# A minibinder against a PadR-like regulator from Kosmotoga

A tryptophan near the start of a helix, just beyond a glycine- and arginine-rich tail, marks the site on this PadR-like transcriptional regulator from Kosmotoga. The binder is an 89-residue minibinder. All structures and binding effects described here come from computation, not experiment.

Target: MPGFGRGFGRGRGMWRWWQSAFLLLLIAEKPGHGYELSERLRELGLAKQGISNMGNLYRLLAELEMNGFVIADWDTSAPGPAKKIYRITDSGMMFLDEAASHILEFEKVLSEFKEKYNRLRNRKGEE

Starting binder: MVREVIRRLEEFKGSEEGRNQLQLFYILFRLKRLTTDEEVKDVLLEAIDRAKDAYDEALSSEPPATPEEIAEAISEVLDFAIRELRKLL

In silico complex, binder last:
Amino acid sequence: MPGFGRGFGRGRGMWRWWQSAFLLLLIAEKPGHGYELSERLRELGLAKQGISNMGNLYRLLAELEMNGFVIADWDTSAPGPAKKIYRITDSGMMFLDEAASHILEFEKVLSEFKEKYNRLRNRKGEE
Amino acid sequence: MVREVIRRLEEFKGSEEGRNQLQLFYILFRLKRLTTDEEVKDVLLEAIDRAKDAYDEALSSEPPATPEEIAEAISEVLDFAIRELRKLL
């Protein structure tokens, strides 16, 4: 168990929770295929390129689907093999709301740190 | 109230959902948001941190965590939370 100071954007082993939360948010914004979702996560700095990253993404999608937070349909509208498109469910939206509430509380902690640090640096500057 | 939070966690632990890591996050986030007791919130915040660590471990392990290992990790988080909450009674 990591001790105090844990979890605040430290390296990749601590990012799985953030990846799951953002993945669900992206699906809520716009249903998408696995590759599209991976690209969107990569643009946010939350995923790496490459095959091992796609395997991890599909594990996250499988977890979301198993929990009923997303459903997958087969998109046959384009030529070629059907592709899975993921959509958020009502249960997924409820989970996303709770996760967002928790994340926003985390932002308040970061804001307090920033205020105290700025006051410290401003006071020393006046002396 | 503390007794109600303990009861809900005990019911979750005995349920099929109590074997699922994302369902663990859901109940912990929800209970934390609904309680007004700061000592209860502090316990639930620590439980959430432990759930995050267990989730990271399960997703990063090779070979992948078994369902039994996942259930045990969830049970450890719940046991921690219930034990700490009982101290507040």

The binder's helix 2 lies along target W17, N67, F69 and the helix bearing F95, E98 and H102, while its helix 3 faces the tail, R16 and W17. Mutations are always in the binder. Each candidate is built on, and compared with, the current lead, initially the starting binder.

## The edges of the site

D49Y replaces a helix 3 aspartate that rests against target R6. This mutation is predicted to be detrimental to binding, and the lead stands. The variant has no reliable docked structure; losing a negative charge beside the arginine-rich tail may be the cost.

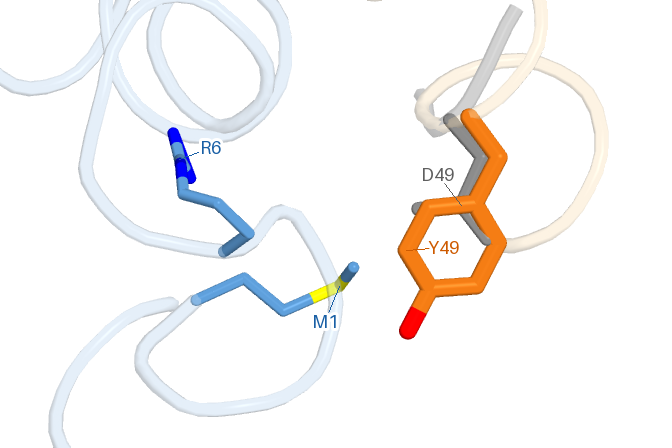
D49Y near target M1 and R6, with the old side chain gray, the new one orange and target residues blue. These views use one predicted model apiece and draw its polar contacts as dashes; the text goes by what most predictions agree on, which may be fewer bonds.

N20F changes a loop asparagine that hydrogen-bonds to target N67. The variant is predicted to bind much more strongly and becomes the current lead. F20 lies against target M66 and N67, and binder L22 and Q23 gain backbone hydrogen bonds to N67. Covering the methionine with a ring plausibly outweighs an exposed polar contact.

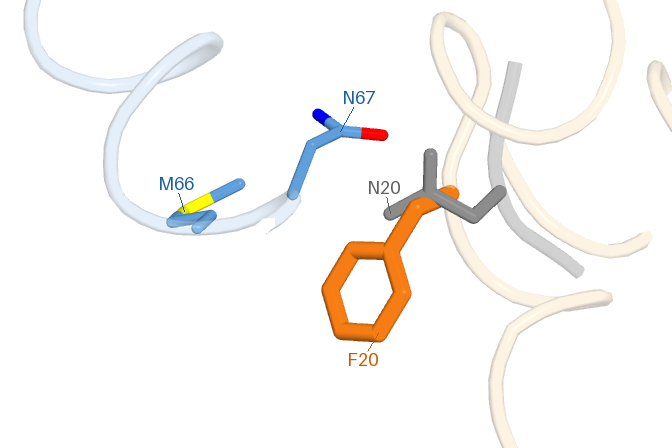
N20F beside target M66 and N67.

## Helix 2 and its neighbors

L22V+F29L shrinks two hydrophobic residues: L22 sits among target S20, E63, L64, N67 and F69, and F29 among target W17, E98, A99 and H102. With both changes, the binder is expected to grip far more loosely, so neither is kept. V22 gives up S20 and the backbone bond to N67, and L29 no longer reaches E98. Poorer filling at either site could be responsible.

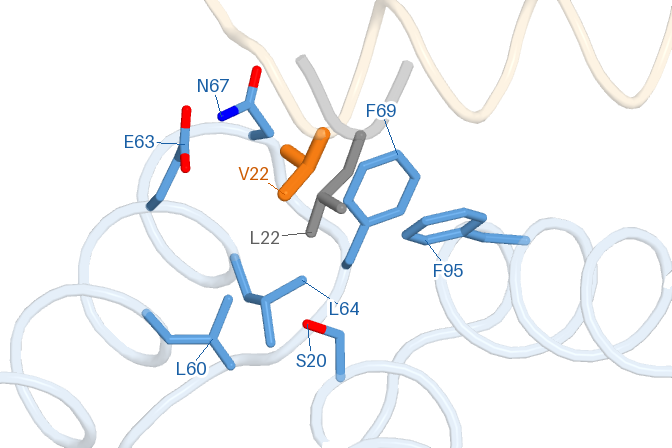
L22V among target S20, E63, L64, N67 and F69.

L22E+Y55F alters the same leucine and a helix 3 tyrosine that contacts target R16, W17 and E63 and hydrogen-bonds to S20. The computed verdict is greatly reduced binding, and the pair is dropped. No dependable pose emerges. A carboxylate in a largely nonpolar pocket near E63 and the missing hydroxyl are both plausible causes.

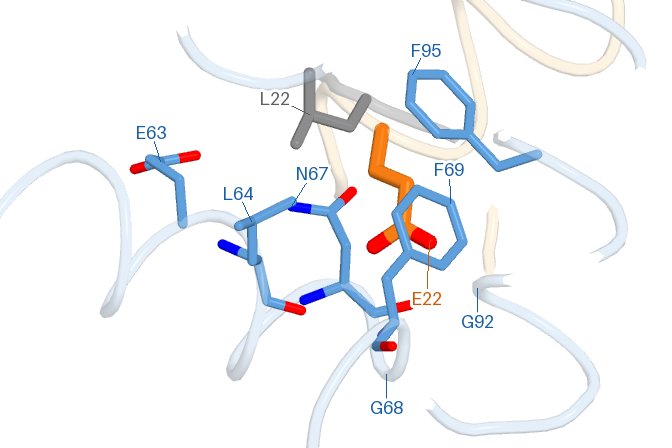
L22E laid onto the lead's pose, near target E63, L64, N67 and F69.

F29W+D53M enlarges the ring between target W17 and H102 and replaces an aspartate that only grazes target R12 and G13. Grafting the pair onto the lead loosens its predicted grip, and it is set aside. W29 adds target F95 and M53 finds no stable partner, while binder Q23, K32 and Y55 each lose some packing. The indole may nudge the helices out of place.

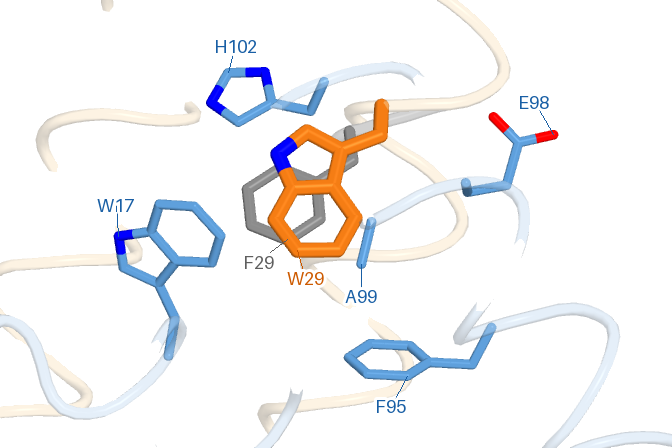
F29W among target W17, F95, E98, A99 and H102.

Q21D+K52N changes a glutamine that brushes target N67 and a lysine lying on target G13 and W17. The combination is predicted to harm binding and is not retained. N52 contacts target W15 and W17 and bonds to the R16 backbone. D21 bonds to N67 but sits close to target E63, where repulsion may offset these gains.

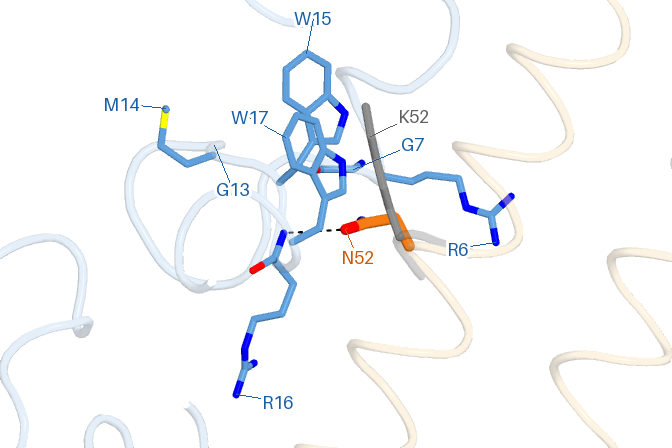
K52N near target G13, W15, R16 and W17.

L22H+D42N exchanges the leucine beside target L64 and F69, along with an aspartate that has no lasting target contact. The variant is expected to bind far less strongly, leaving the lead unchanged. H22 hydrogen-bonds to target S20 but loses E63 and N67, and binder Y55 stops packing against S20. Since N42 also stays clear of the target, the polar ring is the likelier cause.

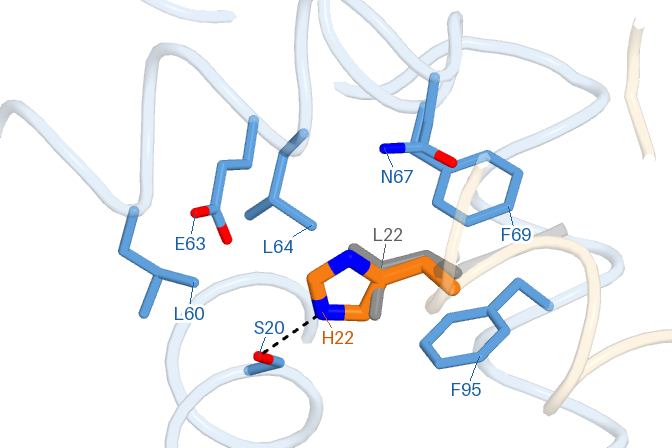
L22H among target S20, L64, N67 and F69.

Y26M replaces a tyrosine resting on target M94, F95 and E98. Once it is made, the modelled grip is looser, so tyrosine stays. M26 keeps those partners and adds target F69, so the contacts alone do not explain the decline. A rigid, flat ring may cover this surface better than a flexible chain.

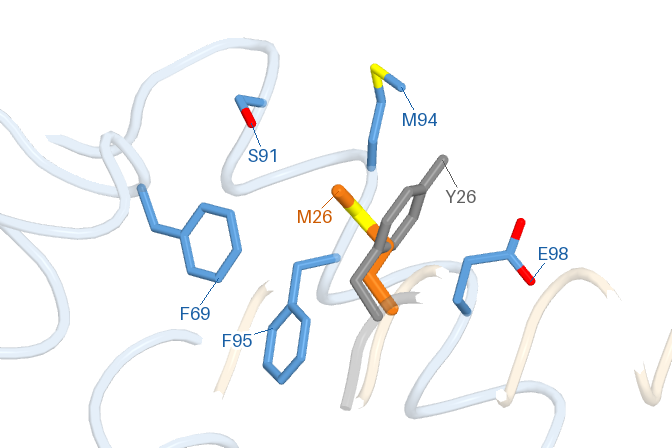
Y26M beside target F69, M94, F95 and E98.

Q21E+R30M changes the glutamine at the edge of target N67 and an arginine that forms a salt bridge with target E98. The predicted verdict is sharply reduced binding, and both are discarded. M30 still touches E98 but cannot pair with its charge, and E21 has no steady partner. Both mutations make the binder more negative near target glutamates, which is probably unfavorable.

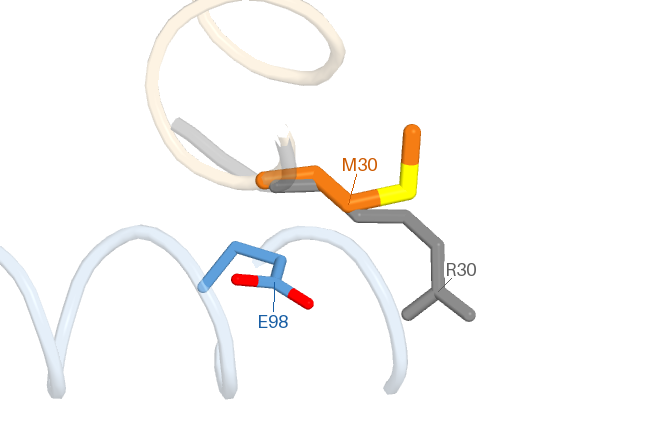
R30M beside target E98.

Q23F+Y26W affects a glutamine that hydrogen-bonds to target N67 and touches F69, and the tyrosine over target M94, F95 and E98. Adding them greatly weakens the computed grip, and the lead holds. The complex has no trustworthy pose. Crowding by the larger rings, or loss of the glutamine's amide, could account for this.

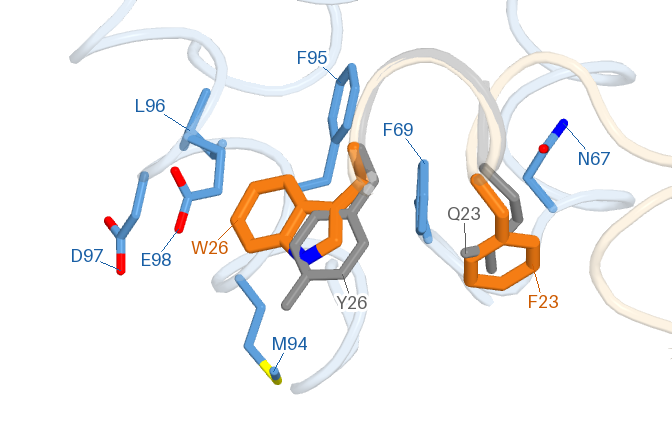
Q23F+Y26W laid onto the lead's pose, near target N67, F69, M94, F95 and E98.

F29Y adds a hydroxyl to the ring enclosed by target W17, E98, A99 and H102. It is predicted to be highly detrimental and is not kept. The variant cannot be placed with confidence, suggesting that this pocket accommodates a polar tip poorly.

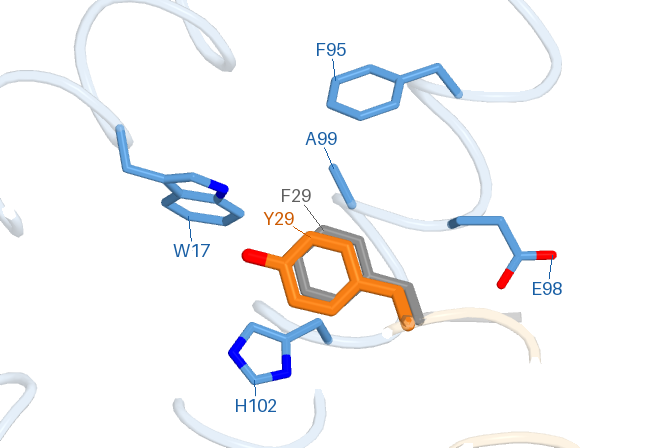
F29Y among target W17, F95, E98, A99 and H102.

## Helix 3 and the surface around target R16

D56F+P64Q replaces an aspartate that touches target R12 and R16 and bonds to the R16 backbone, and a loop proline that skims target R59. The variant is predicted to bind much less strongly and is dropped. F56 lies on R12 and G13 but loses R16, while Q64 remains marginal. The missing carboxylate is the likelier cause, although removing proline could also loosen the loop.

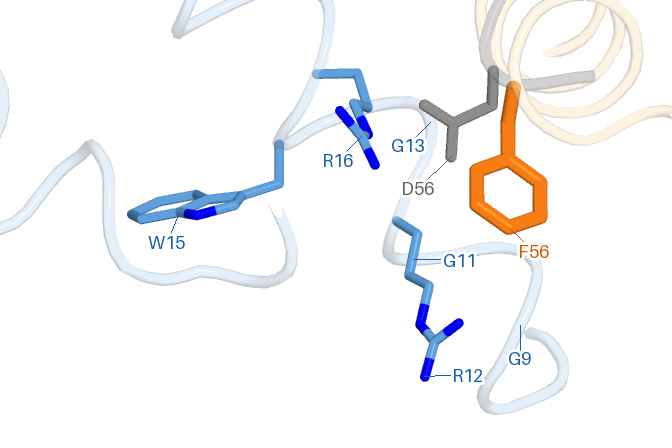
D56F near target R12, G13 and R16.

Y55R replaces the tyrosine that spans target R16, W17, S20 and E63. With it, the binder is expected to hold far more loosely, so Y55 remains. No credible pose is found. Arginine removes the aromatic packing and brings a positive charge toward R16, and either could be disruptive.

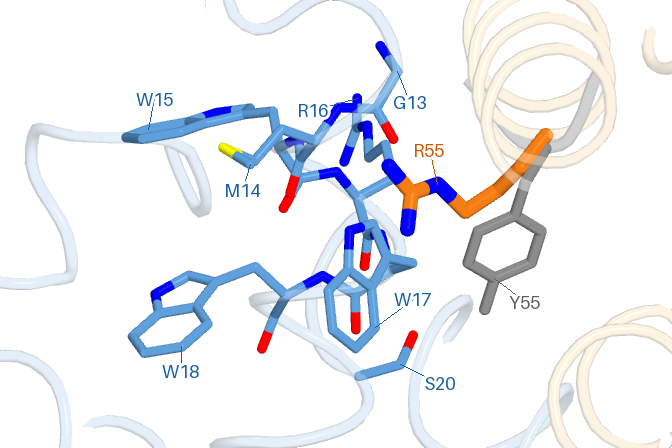
Y55R laid onto the lead's pose, near target R16, W17 and S20.

F29M+L59M changes the phenylalanine between target W17 and H102, and a leucine that touches target R16 and E63 and makes a backbone bond to R59. The computed verdict is improved binding, and this candidate becomes the current lead. M29 trades W17 for target F95, M59 extends onto target R59 and L60, and binder S61 gains a backbone bond to R59. Flexible nonpolar chains may fit these surfaces more closely, though neither mutation can be credited separately.

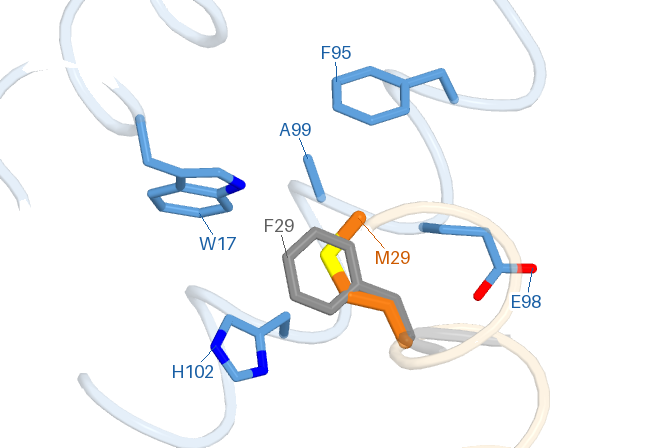
F29M among target W17, F95, E98, A99 and H102.

## The start of helix 2

Q21L+F25V alters a glutamine now just brushing target E63 and a phenylalanine lying on target W17 and F95. Grafting these onto the lead improves its predicted grip, and both are carried forward. L21 has no steady target contact, and V25 touches only W17. Binder M29 now meets W17 and D56 bonds to its backbone, although L22 loses some packing. The smaller valine may let W17 settle in, or leucine may stabilize the helix.

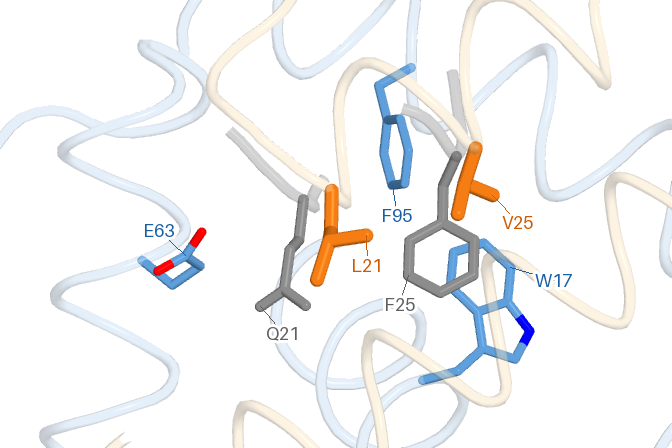
Q21L+F25V near target W17, E63 and F95.

Y26M+D42E changes the tyrosine, now on target F95 and E98, and the aspartate away from the interface. The pair is predicted to be detrimental and is not adopted. M26 again adds target F69, while E42 finds no stable partner. The result agrees with Y26M alone, pointing to the lost ring.

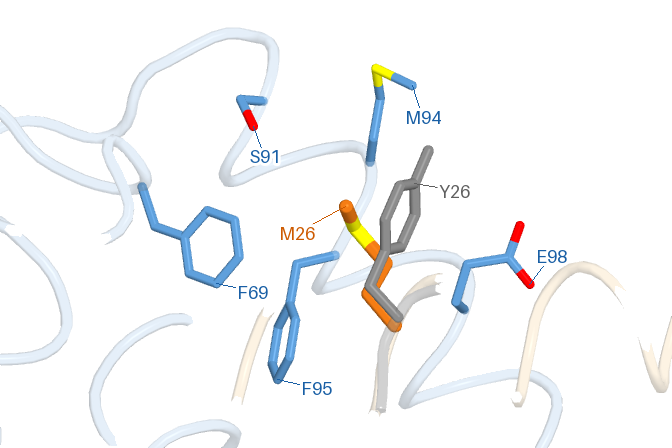
Y26M near target F69, F95 and E98.

L21F+Y26M combines that tyrosine substitution with a change to a leucine lacking steady target contact. The variant is predicted to bind less strongly, and the lead is retained. The pose shifts: F21 only grazes target E63 and N67, and M26 spreads across target F69, M94, F95 and E98. Binder V25 leaves W17 and D56 loses its bond to the R16 backbone, losses that may outweigh the new contacts.

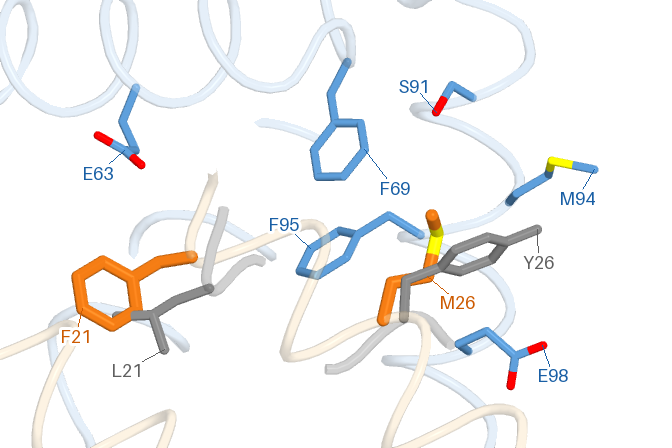
L21F+Y26M near target E63, F69, M94, F95 and E98.

## The interface as a whole

The best design carries N20F+Q21L+F25V+F29M+L59M. It has a confidently modelled interface and is predicted to bind far better than the starting binder.

Final binder: MVREVIRRLEEFKGSEEGRFLLQLVYILMRLKRLTTDEEVKDVLLEAIDRAKDAYDEAMSSEPPATPEEIAEAISEVLDFAIRELRKLL

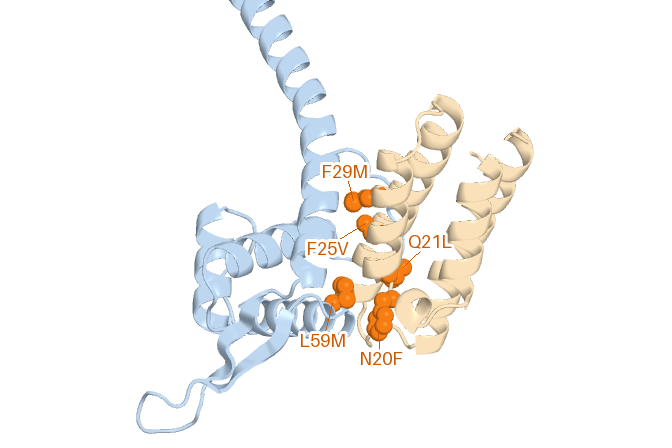
The whole final complex, with the target pale blue, the binder pale orange and side chains that differ from the start as orange spheres.

The predictions favor nonpolar coverage from helix 2 and the loop before it: phenylalanine at binder position 20 over target M66, leucine at 22 by target F69, and tyrosine at 26 over target F95. Around target W17, they favor valine at 25 and methionine at 29, with methionine at 59 toward target L60 and leucine at 21, although these four arrive in pairs.

The favored polar framework keeps binder Q23 at target N67, R30 and R33 near target E98, and K32 by target E105. On helix 3, it keeps D49 on the side facing the basic tail, Y55 bonded to target S20, and D56 bonded to the backbone of target R16 and W17.

The predictions argue against tyrosine at 29, methionine at 26 and arginine at 55. Less directly, they disfavor smaller or polar residues at 22, acids at 21, and bulkier rings along the middle of helix 2.